# Supplementary Note: Sequence Changes in a Minibinder Against Ribosomal Protein eL22z

## Starting design and its modelled pose

The target is the large ribosomal subunit protein eL22z, a eukaryotic protein; the sequence shown may be one domain of it.

Target sequence: MSRGGAAVAKGKKKGVSFTIDCSKPVDDKIMEIASLEKFLQERIKVGGKAGALGDSVTITREKSKITVTADGQFSKRYLKYLTKKYLKKHNVRDWLRVIAANKDRNLYELRYFNIAENEGEEED

The binder is a 64-residue minibinder.

Starting binder sequence: SKKKSLLEDMLDYLDLEDEDDDDDDEDADKGIGGEFFRELRKLRRRYSKKETKRILREALKKEQ

Predicted starting complex, target first:
């Protein structure tokens, strides 16, 4: 809202942002941050159509974090779901969980469930 | 089909839920992603997670 600085006191034009911290799996080299970024760009549906984000949703990348910014309302739960779907597609879902950092925040983290004891949690 | 895709998303969501996951998204039924959860919430009012998965699988068979 750079052009309307002081006029945006109400926050109606203020988008919402949610961040996914992928530092752990990216540092361990079992996940590439660009791969998740691309997956979200292709799978987030706006107006029922996937892959056409336009100005409604912006996905940015900072180191090992992905930030999804929407011009209006966006379901945080939807982002969590898509992230889990990504982890499943890339065969790392059994090891990684998408955890909300302090329930009331706009941050998710990818964490290992229990490295030494998770081998049999979801077998298939 | 759009209906098939919606049913698949709802089923995949239920398959991917963690136990005791945070569900405090007040805007879950609104905005981007909202229709998906609105439809799922209608089912969850009447049916358990297991029953909802069964209903969704049957609906998918009928959609082709």
């Amino acid at each position: 809202m750079s052009r309307g600085g002081a006029a945006v006191a109400k926050g109606k034009k203020k988008g919402v942002s949610f961040t996914i911290d992928c530092s752990k799996p990216v540092d361990d080299k079992i996940m590439e941050i660009a791969s998740l970024e691309k997956f979200l760009q292709e799978r987030i549906k706006v107006g029922g159509k996937a892959g056409a984000l336009g100005d409604s949703v912006t996905i940015t990348r900072e180191k090992s974090k992905i930030t999804v910014t929407a011009d209006g309302q966006f379901s945080k739960r939807y982002l969590k779901y898509l992230t889990k779907k990504y982890l499943k597609k890339h065969n790392v879902r059994d090891w990684l969980r998408v955890i909300a950092a302090n329930k009331d925040r706009n941050l998710y983290e990818l964490r290992y469930f229990n490295i030494a004891e998770n081998e049999g949690e979801e077998e298939d | 089909s759009k209906k098939k895709s919606l049913l698949e998303d709802m089923l995949d969501y239920l398959d991917l839920e963690d136990e005791d996951d945070d569900d405090d998204d007040e805007d879950a039924d609104k905005g981007i992603g909202g229709e998906f959860f609105r439809e799922l919430r209608k089912l969850r009012r009447r049916y358990s997670k297991k029953e909802t998965k069964r209903i969704l699988r049957e609906a998918l068979k009928k959609e082709q």

Structures and outcomes alike are computed, not measured: every verdict on binding is a prediction that rests on how a modelled interface is scored.

The site on the target is strongly basic. Its core is a helix carrying K76, R77, Y78, K80, Y81, K84, K85 and K88, flanked by a loop with Q73, F74 and S75, a second loop with K45, and strands that include R97 and Y108. The binder meets it with an acidic face. In its helix 1, D9 and D12 pair with target lysines, while Y13 and L16 lie against Y81. Further along, D18 and D21 reach more basic residues, I32 pairs backbone to backbone with the Q73–S75 loop, and F36 and F37 of helix 3 cover Y78. Each round below swaps residues in the best design so far, called the incumbent.

## Round 1: Y13L, D21E and D23L

Y13L, D21E and D23L vs. the incumbent (predicted binding): advantage to the incumbent, which stays in place. In helix 1, Y13 packs on the target's R77 and Y81; L13 keeps only Y81. In helix 2, D21 bridges K80 and K84, whereas E21 merely grazes R77, and L23 finds no steady partner. E19 gains a salt bridge with R93, but D18 loses its own with K84. A likely factor is the loss of acidic pairing with the target's lysines, though the three swaps cannot be separated.

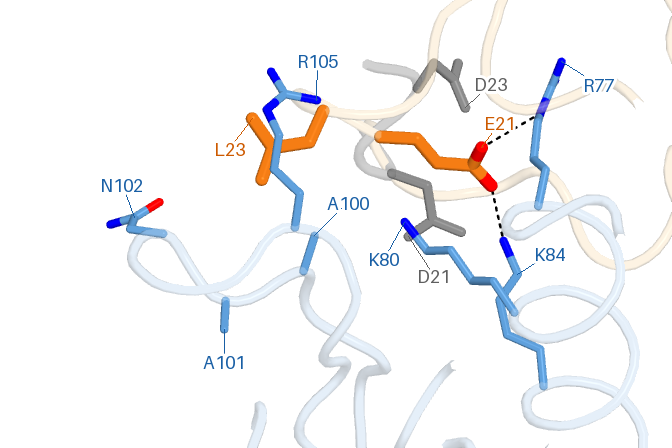
Close-up of D21E and D23L near the target's R77, K80 and K84, with the old side chains in gray, the new ones in orange and the target's residues in blue; the old binder is laid onto the new pose. Here and below, any dashes link polar atoms that lie close in one sampled model; the description keeps to bonds found in a majority of the models.

## Round 2: Y13F and K30D

Y13F and K30D on the target: probable wash, as modelled, so the incumbent is kept. F13 still packs on the target's Y81 but, like leucine before it, drops R77. In the loop before helix 3, K30 packs on Q73, and D30 makes only slight contact there. Nearby, D27 picks up hydrogen bonds to S75 and to the backbone of K76, while D25 and A28 each lose one. Gains and losses appear to offset each other, and neither swap can be judged alone.

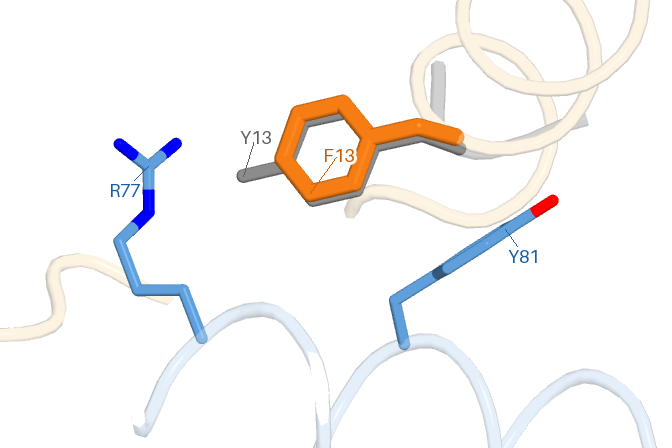
Close-up of Y13F beside the target's R77 and Y81.

## Round 3: F37Q

It would seem that F37Q leaves predicted affinity for the target higher, and the swap is carried forward. Position 37 is in helix 3. F37 packs on the target's R77 and Y78; Q37 gives up both and hydrogen-bonds to S75 instead. Y13 also loses its packing on R77, and D25 its hydrogen bond to that residue's backbone, so the gain comes despite fewer contacts elsewhere. With only one swap made, the effect belongs to it. Presumably a polar, uncharged side chain suits this serine better than a greasy ring does.

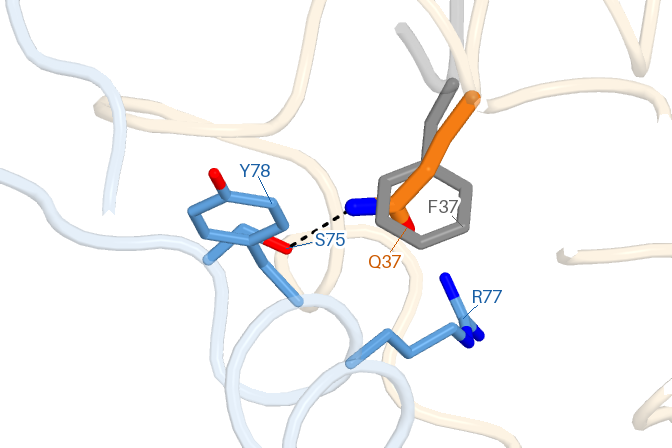
Close-up of F37Q beside the target's S75, R77 and Y78.

## Round 4: D22E, D29E and K30H

Adding D22E, D29E and K30H to the binder should make binding tighter, according to the model, and all three join the incumbent. The swapped residues do little at the interface themselves. Residue 22, in helix 2, has no steady partner before or after. E29 loses D29's light contact with the target's S75 and R77, and H30 trades a backbone pairing with S75 for a faint touch on Q73. The visible gains are at neighbors: D24 now packs on R77 and bridges K80, and D20 makes a backbone hydrogen bond to K80. D18 loses its salt bridge with R97. The new acid–lysine pair may contribute, but the contacts do not show which swap matters.

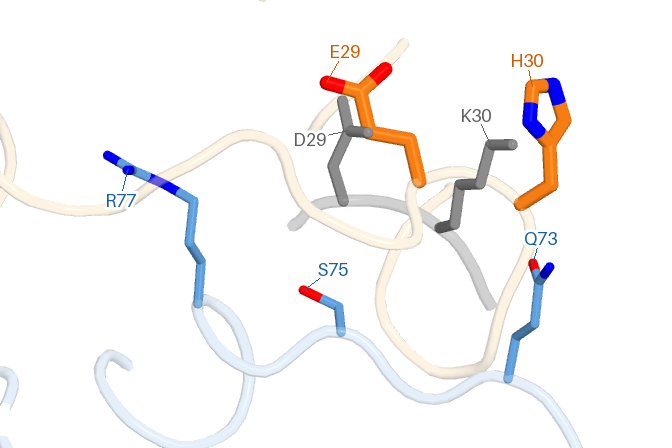
Close-up of D29E and K30H near the target's Q73, S75 and R77.

## Round 5: Q37F

Q37F vs. the incumbent (predicted binding): large advantage to the incumbent, which is retained. This single swap puts phenylalanine back at position 37 in helix 3. F37 packs on the target's R77 and Y78 again, but the hydrogen bond to S75 disappears, as does the salt bridge between D24 and R77. The result mirrors round 3, now in a changed background. The likely reason is the same: the ring has no polar group to offer the serine.

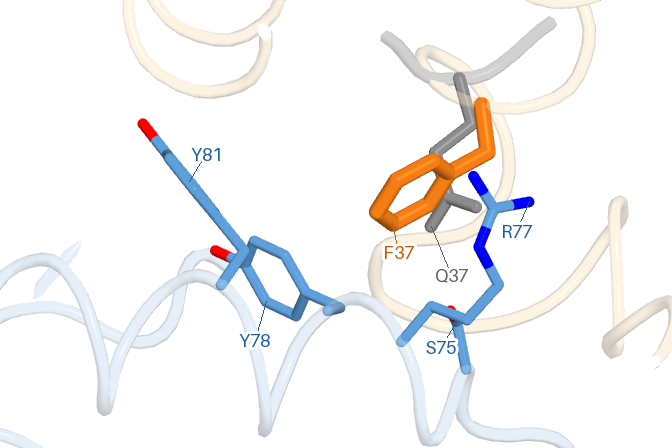
Close-up of Q37F beside the target's S75, R77, Y78 and Y81.

## Round 6: E17P, D24V and Q37E

E17P, D24V and Q37E on the target: probable impairment, and a large one in the prediction; none is adopted. The binder's whole pose shifts. In the loop after helix 1, P17 makes backbone hydrogen bonds to K84 and R93. E37 keeps the bond to S75 and adds a salt bridge with R77. V24, however, only skims R77, where D24 had packed on that residue, bridged R77 and K80, and bonded to Y108. D12 also loses its salt bridge with K85. An uncharged valine cannot pair with basic residues, which probably hurts, but the shared shift blurs each swap's part.

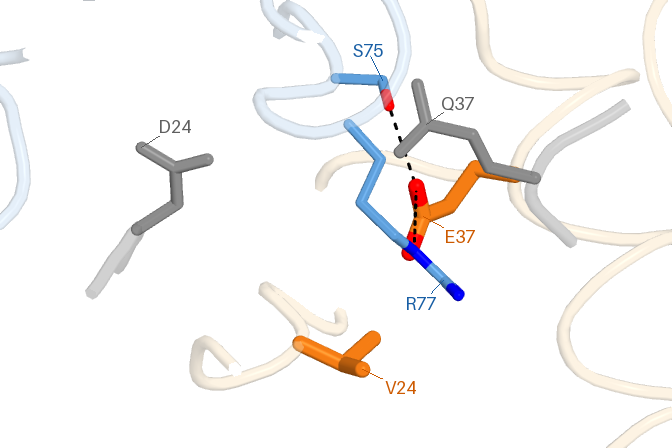
Close-up of D24V and Q37E near the target's S75 and R77, with the old binder laid onto the new pose.

## Round 7: L16E and E17D

It would seem that L16E and E17D leave predicted affinity for the target much lower, and the incumbent stands. L16, at the end of helix 1, packs on the target's Y81, K84, K85 and K88. E16 retains the backbone hydrogen bond to K84 and gains salt bridges with K88 and R93, but packs on K84 alone. D17 loses even the light contact E17 had with K84. Away from the swaps, Q37 loses its bond to S75. Charge pairing apparently does not make up for the lost hydrophobic cover, with the caveat that two residues change together.

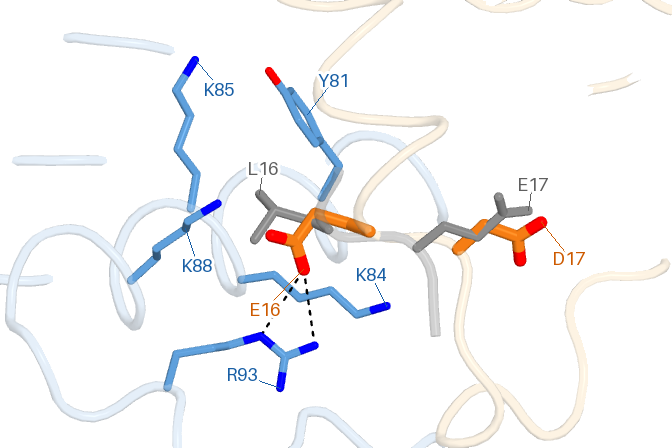
Close-up of L16E and E17D near the target's Y81, K84, K85, K88 and R93.

## Round 8: K2Y and Y13W

Adding K2Y and Y13W to the binder should make binding tighter, as predicted, and both swaps enter the incumbent. Both lie in helix 1. K2 scarcely meets the target's G48, while Y2 packs on it. Y13 at this stage packs only on Y81; W13 covers Y81 and R77 together. The one listed loss is the salt bridge between D24 and R77. A larger aromatic surface at position 13 plausibly helps, in keeping with the smaller leucine and phenylalanine, which both missed R77. How much Y2 adds is not resolved.

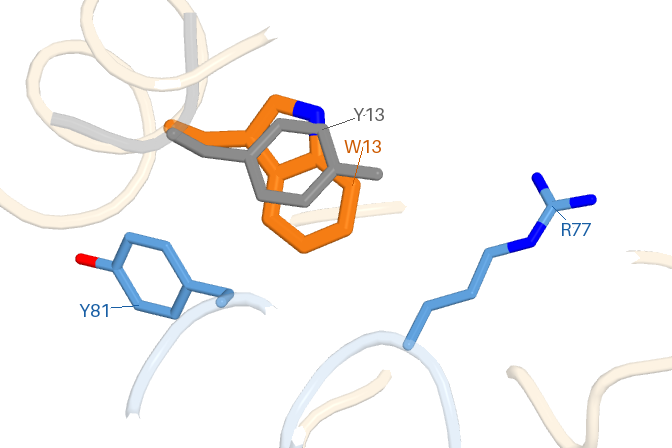
Close-up of Y13W beside the target's R77 and Y81.

## Round 9: D12S, D20E and D24L

D12S, D20E and D24L vs. the incumbent (predicted binding): large advantage to the incumbent, which is unchanged. In helix 1, S12 still touches and hydrogen-bonds to the target's Y81 but loses the salt bridge with K85. In helix 2, D20 had bridged R97, packed on I99 and made a backbone bond to K80; E20 has no steady contact. In the following loop, L24 gives up D24's salt bridge with K80 and its contacts with R77 and Y108. The shared theme is lost acidic pairing on a basic surface, the probable cause, though no one swap can be singled out.

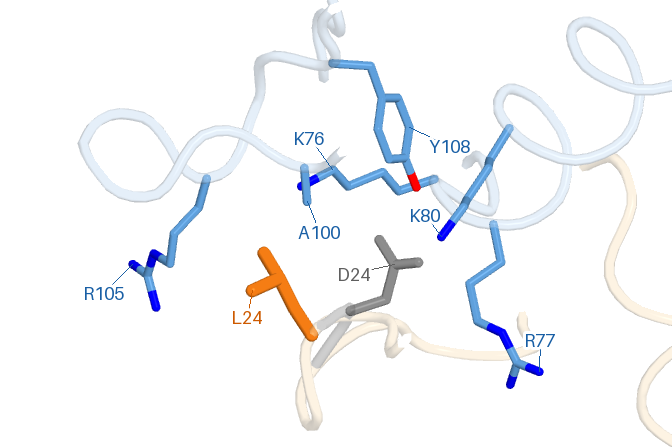
Close-up of D24L near the target's K76, R77, K80, A100, R105 and Y108.

## Round 10: D9W, E19L and F36L

D9W, E19L and F36L on the target: probable impairment, large in the prediction, and the incumbent remains. The model no longer places this binder reliably, so its new contacts cannot be read. What is at stake is clear from the incumbent: D9 in helix 1 bridges the target's K45 and K85 and bonds to Y81, F36 in helix 3 packs on Y78 and Y81, and E19 in helix 2 has no steady contact. Removing the negative charge of D9 may contribute, but the three swaps are not separable.

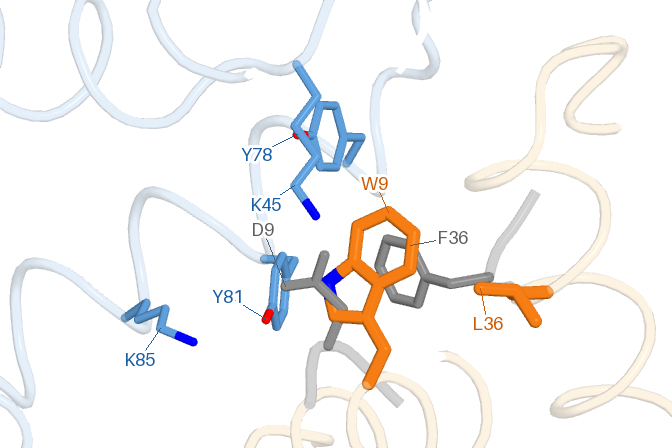
Close-up of D9W and F36L near the target's K45, Y78, Y81 and K85.

## Round 11: I32L and Q37E

It would seem that I32L and Q37E leave predicted affinity for the target much lower, so neither is kept. I32, in the loop before helix 3, packs on the target's F74 and Y78. L32 keeps F74 and the backbone pairing with Q73 and S75, but exchanges Y78 for V46. E37 gains a salt bridge with R77 and, unlike in round 6, loses the bond to S75. D27 also loses its contacts with S75 and the K76 backbone. The lost polar contacts around S75 may explain part of the drop; the split between the swaps is unknown.

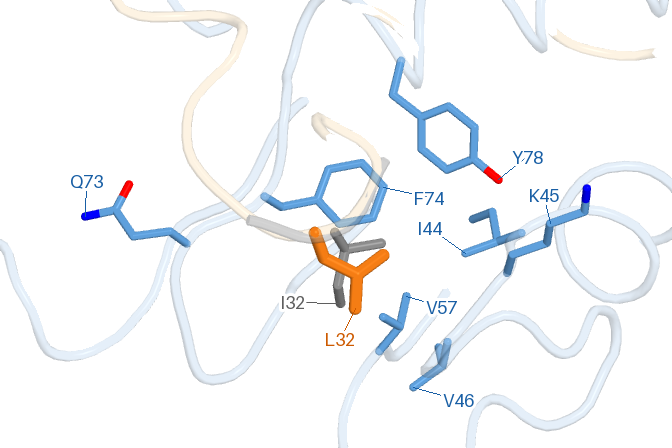
Close-up of I32L near the target's V46, Q73, F74 and Y78.

## Round 12: E22D and Q37F

Adding E22D and Q37F to the binder should make binding weaker, by the model's estimate, and the incumbent holds. Residue 22, in helix 2, again has no steady contact in either form. In helix 3, F37 packs on the target's R77 and Y78 and loses the bond to S75, as in round 5. A28 and H30 gain backbone hydrogen bonds to S75, while D20 and D24 lose theirs to K80 and R77. The outcome agrees with the earlier phenylalanine results, although E22D changes alongside it here.

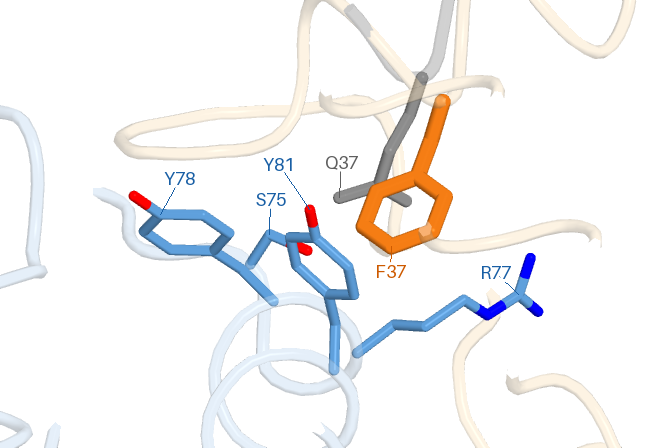
Close-up of Q37F beside the target's S75, R77, Y78 and Y81.

## Round 13: Y2T, E17F and D27Y

Y2T, E17F and D27Y vs. the incumbent (predicted binding): advantage to the incumbent, which carries on. In helix 1, T2 loses the packing on the target's G48. In the loop after it, F17 gains broad packing over R77, K80, Y81 and K84, yet the neighboring D18 loses its salt bridges with K84 and R93. In the loop before helix 3, Y27 makes no steady contact, where D27 had bonded to S75 and to the backbones of K76 and R77. The added hydrophobic cover seemingly fails to repay these polar losses, but the swaps are not isolated.

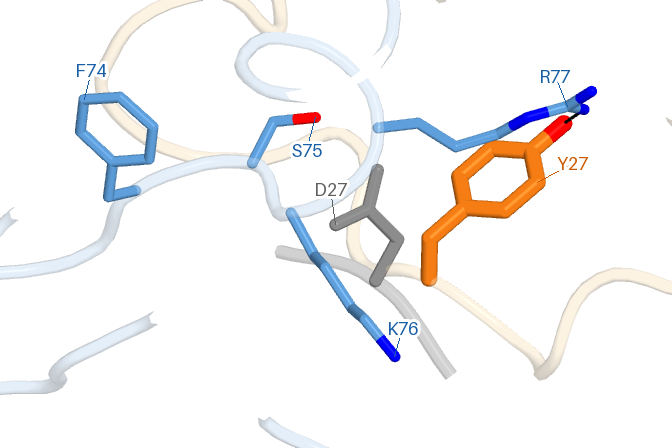
Close-up of D27Y near the target's F74, S75, K76 and R77.

## Round 14: H30E, Q37F and E39I

H30E, Q37F and E39I on the target: probable impairment, predicted to be large; the incumbent is untouched. In the loop, E30 has only light contact with the target's Q73 and F74, much as H30 had with Q73. Residue 39, in helix 3, has no steady partner before or after. F37 once more takes up R77 and Y78 and forfeits S75, while D24 loses its backbone bond to R77. The lost serine bond is the clearest change and a likely contributor, given that Q37F alone did poorly in round 5.

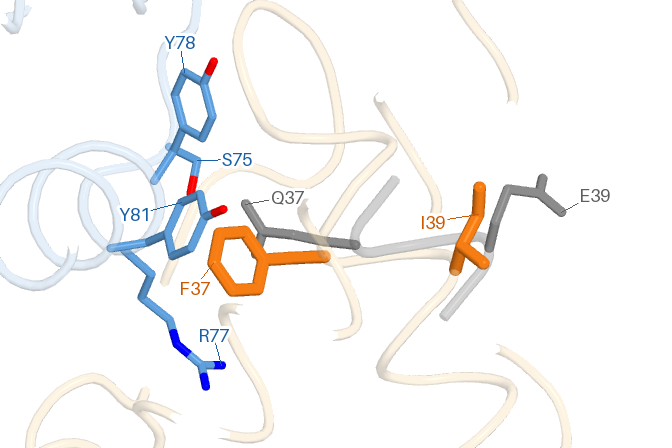
Close-up of Q37F and E39I near the target's S75, R77, Y78 and Y81.

## Round 15: D18Y and F36Y

It would seem that D18Y and F36Y leave predicted affinity for the target much lower, and the incumbent is kept. D18, in the loop after helix 1, bridges the target's K84 and R93. Y18 packs on R93 and hydrogen-bonds to it, but K84 loses its acidic partner. In helix 3, Y36 packs on Y78 and Y81 just as F36 does. D9 loses its packing on Y81, and D24 its packing on Y108. Loss of negative charge at position 18 is a reasonable suspect, yet F36Y cannot be cleared.

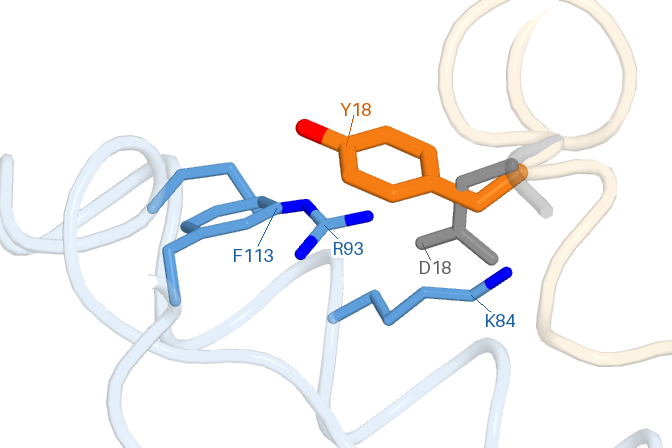
Close-up of D18Y near the target's K84, R93 and F113.

## Round 16: E17P and D27E

Adding E17P and D27E to the binder should make binding much weaker, the model suggests, so both are dropped. P17, in the loop after helix 1, makes a backbone hydrogen bond to the target's K84, while L16 loses its own. In the later loop, E27 merely skirts R105 and leaves behind all of D27's contacts with S75, K76 and R77. E19 does gain a salt bridge with R97. Since E27 keeps the charge of D27, side-chain length may be what matters there, though P17 is a confounder.

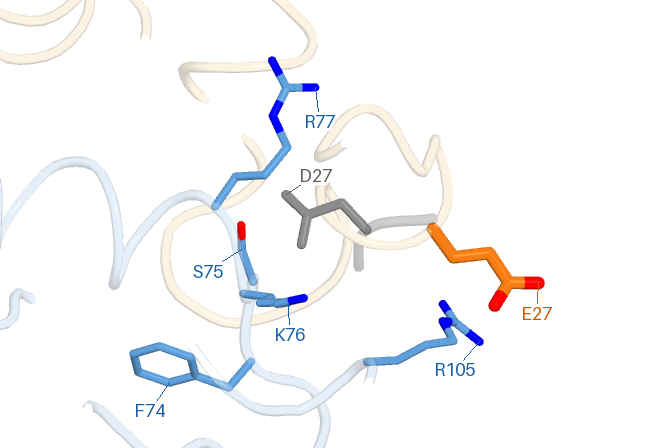
Close-up of D27E near the target's F74, S75, K76, R77 and R105.

## Round 17: L16E, D25Y and Q37Y

L16E, D25Y and Q37Y vs. the incumbent (predicted binding): large advantage to the incumbent, which keeps its place. In helix 1, E16 bridges the target's K88 but loses the packing on Y81, K84, K85 and K88. In the loop after helix 2, Y25 lacks D25's salt bridge with R105. In helix 3, Y37 packs on R77 and bonds to its backbone, but not to S75. D27 loses its contacts with S75 and K76. As in round 7, lost hydrophobic cover at position 16 probably counts, alongside two other unresolved changes.

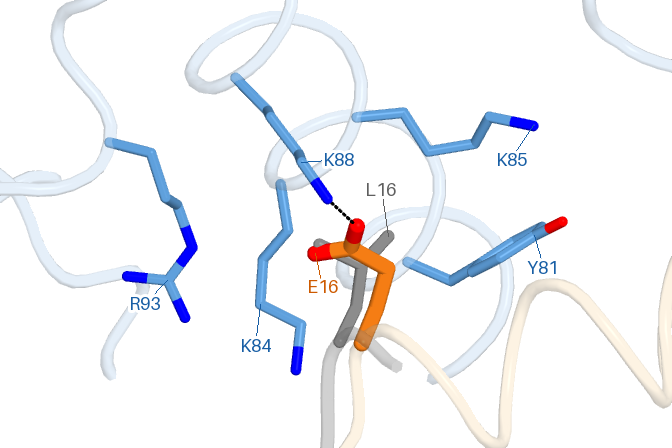
Close-up of L16E near the target's Y81, K84, K85, K88 and R93.

## Round 18: D9E and G31L

D9E and G31L on the target: probable impairment, again large in the prediction, and the incumbent is retained. E9, in helix 1, keeps its contacts with the target's K45 and Y81 but loses the salt bridge with K85. In the loop before helix 3, L31 packs on Q73, F74 and S75, which G31 only brushes. Y2, S5 and D20 lose contacts with G48, K45 and K80. The longer acid may fit less well between two lysines, but the contacts do not separate it from G31L.

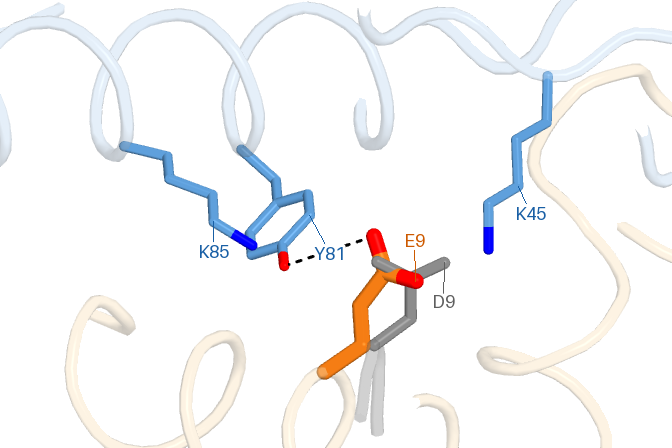
Close-up of D9E beside the target's K45, Y81 and K85.

## Final design

The best design is the incumbent set in round 8, which carries K2Y, Y13W, D22E, D29E, K30H and F37Q. It is predicted to bind far better than the starting design, in a pose the model places with confidence.

Final binder sequence: SYKKSLLEDMLDWLDLEDEDDEDDDEDAEHGIGGEFQRELRKLRRRYSKKETKRILREALKKEQ

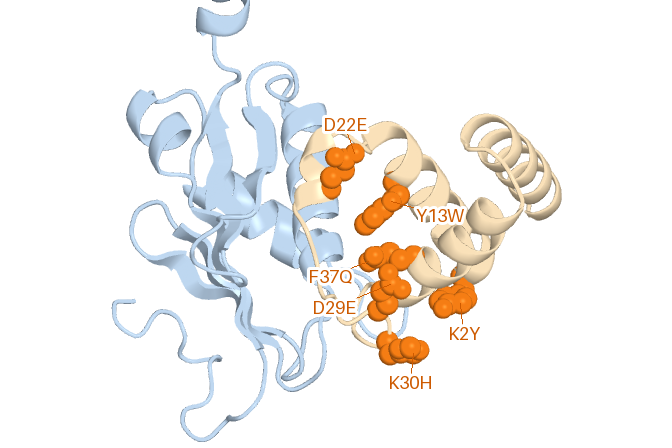
The whole final complex, with the target in pale blue, the binder in pale orange, and the side chains that differ from the start as orange spheres.

## What this target wants from a binder

The predictions favor an acidic binder with a few well-placed hydrophobic residues. The firmest lesson concerns position 37, the only one tested alone: glutamine, which can hydrogen-bond to the target's S75, is preferred to phenylalanine in both directions. Glutamate and tyrosine there also appear only in losing combinations.

In helix 1, position 13 seems to want a large aromatic that spans R77 and Y81, with tryptophan the best seen. Position 16 seems to want leucine against Y81 and the lysines; glutamate fails there twice, each time in company. Aspartates at 9, 12, 18, 20, 21 and 24 answer the target's lysines and arginines, and every combination that replaces one of them scores worse, even when glutamate keeps the charge. D27 seems similarly exacting beside S75. I32 and F36 supply hydrophobic cover over F74, Y78 and Y81, and no replacement tried there helps.

The predictions therefore advise against trading these aspartates for neutral or longer side chains, putting charge in place of L16, or returning an aromatic to position 37. Extra contacts alone are a poor guide, since several losing variants gain them. Most of these lessons come from combined swaps, so they remain tentative until each change is tested singly and binding is measured.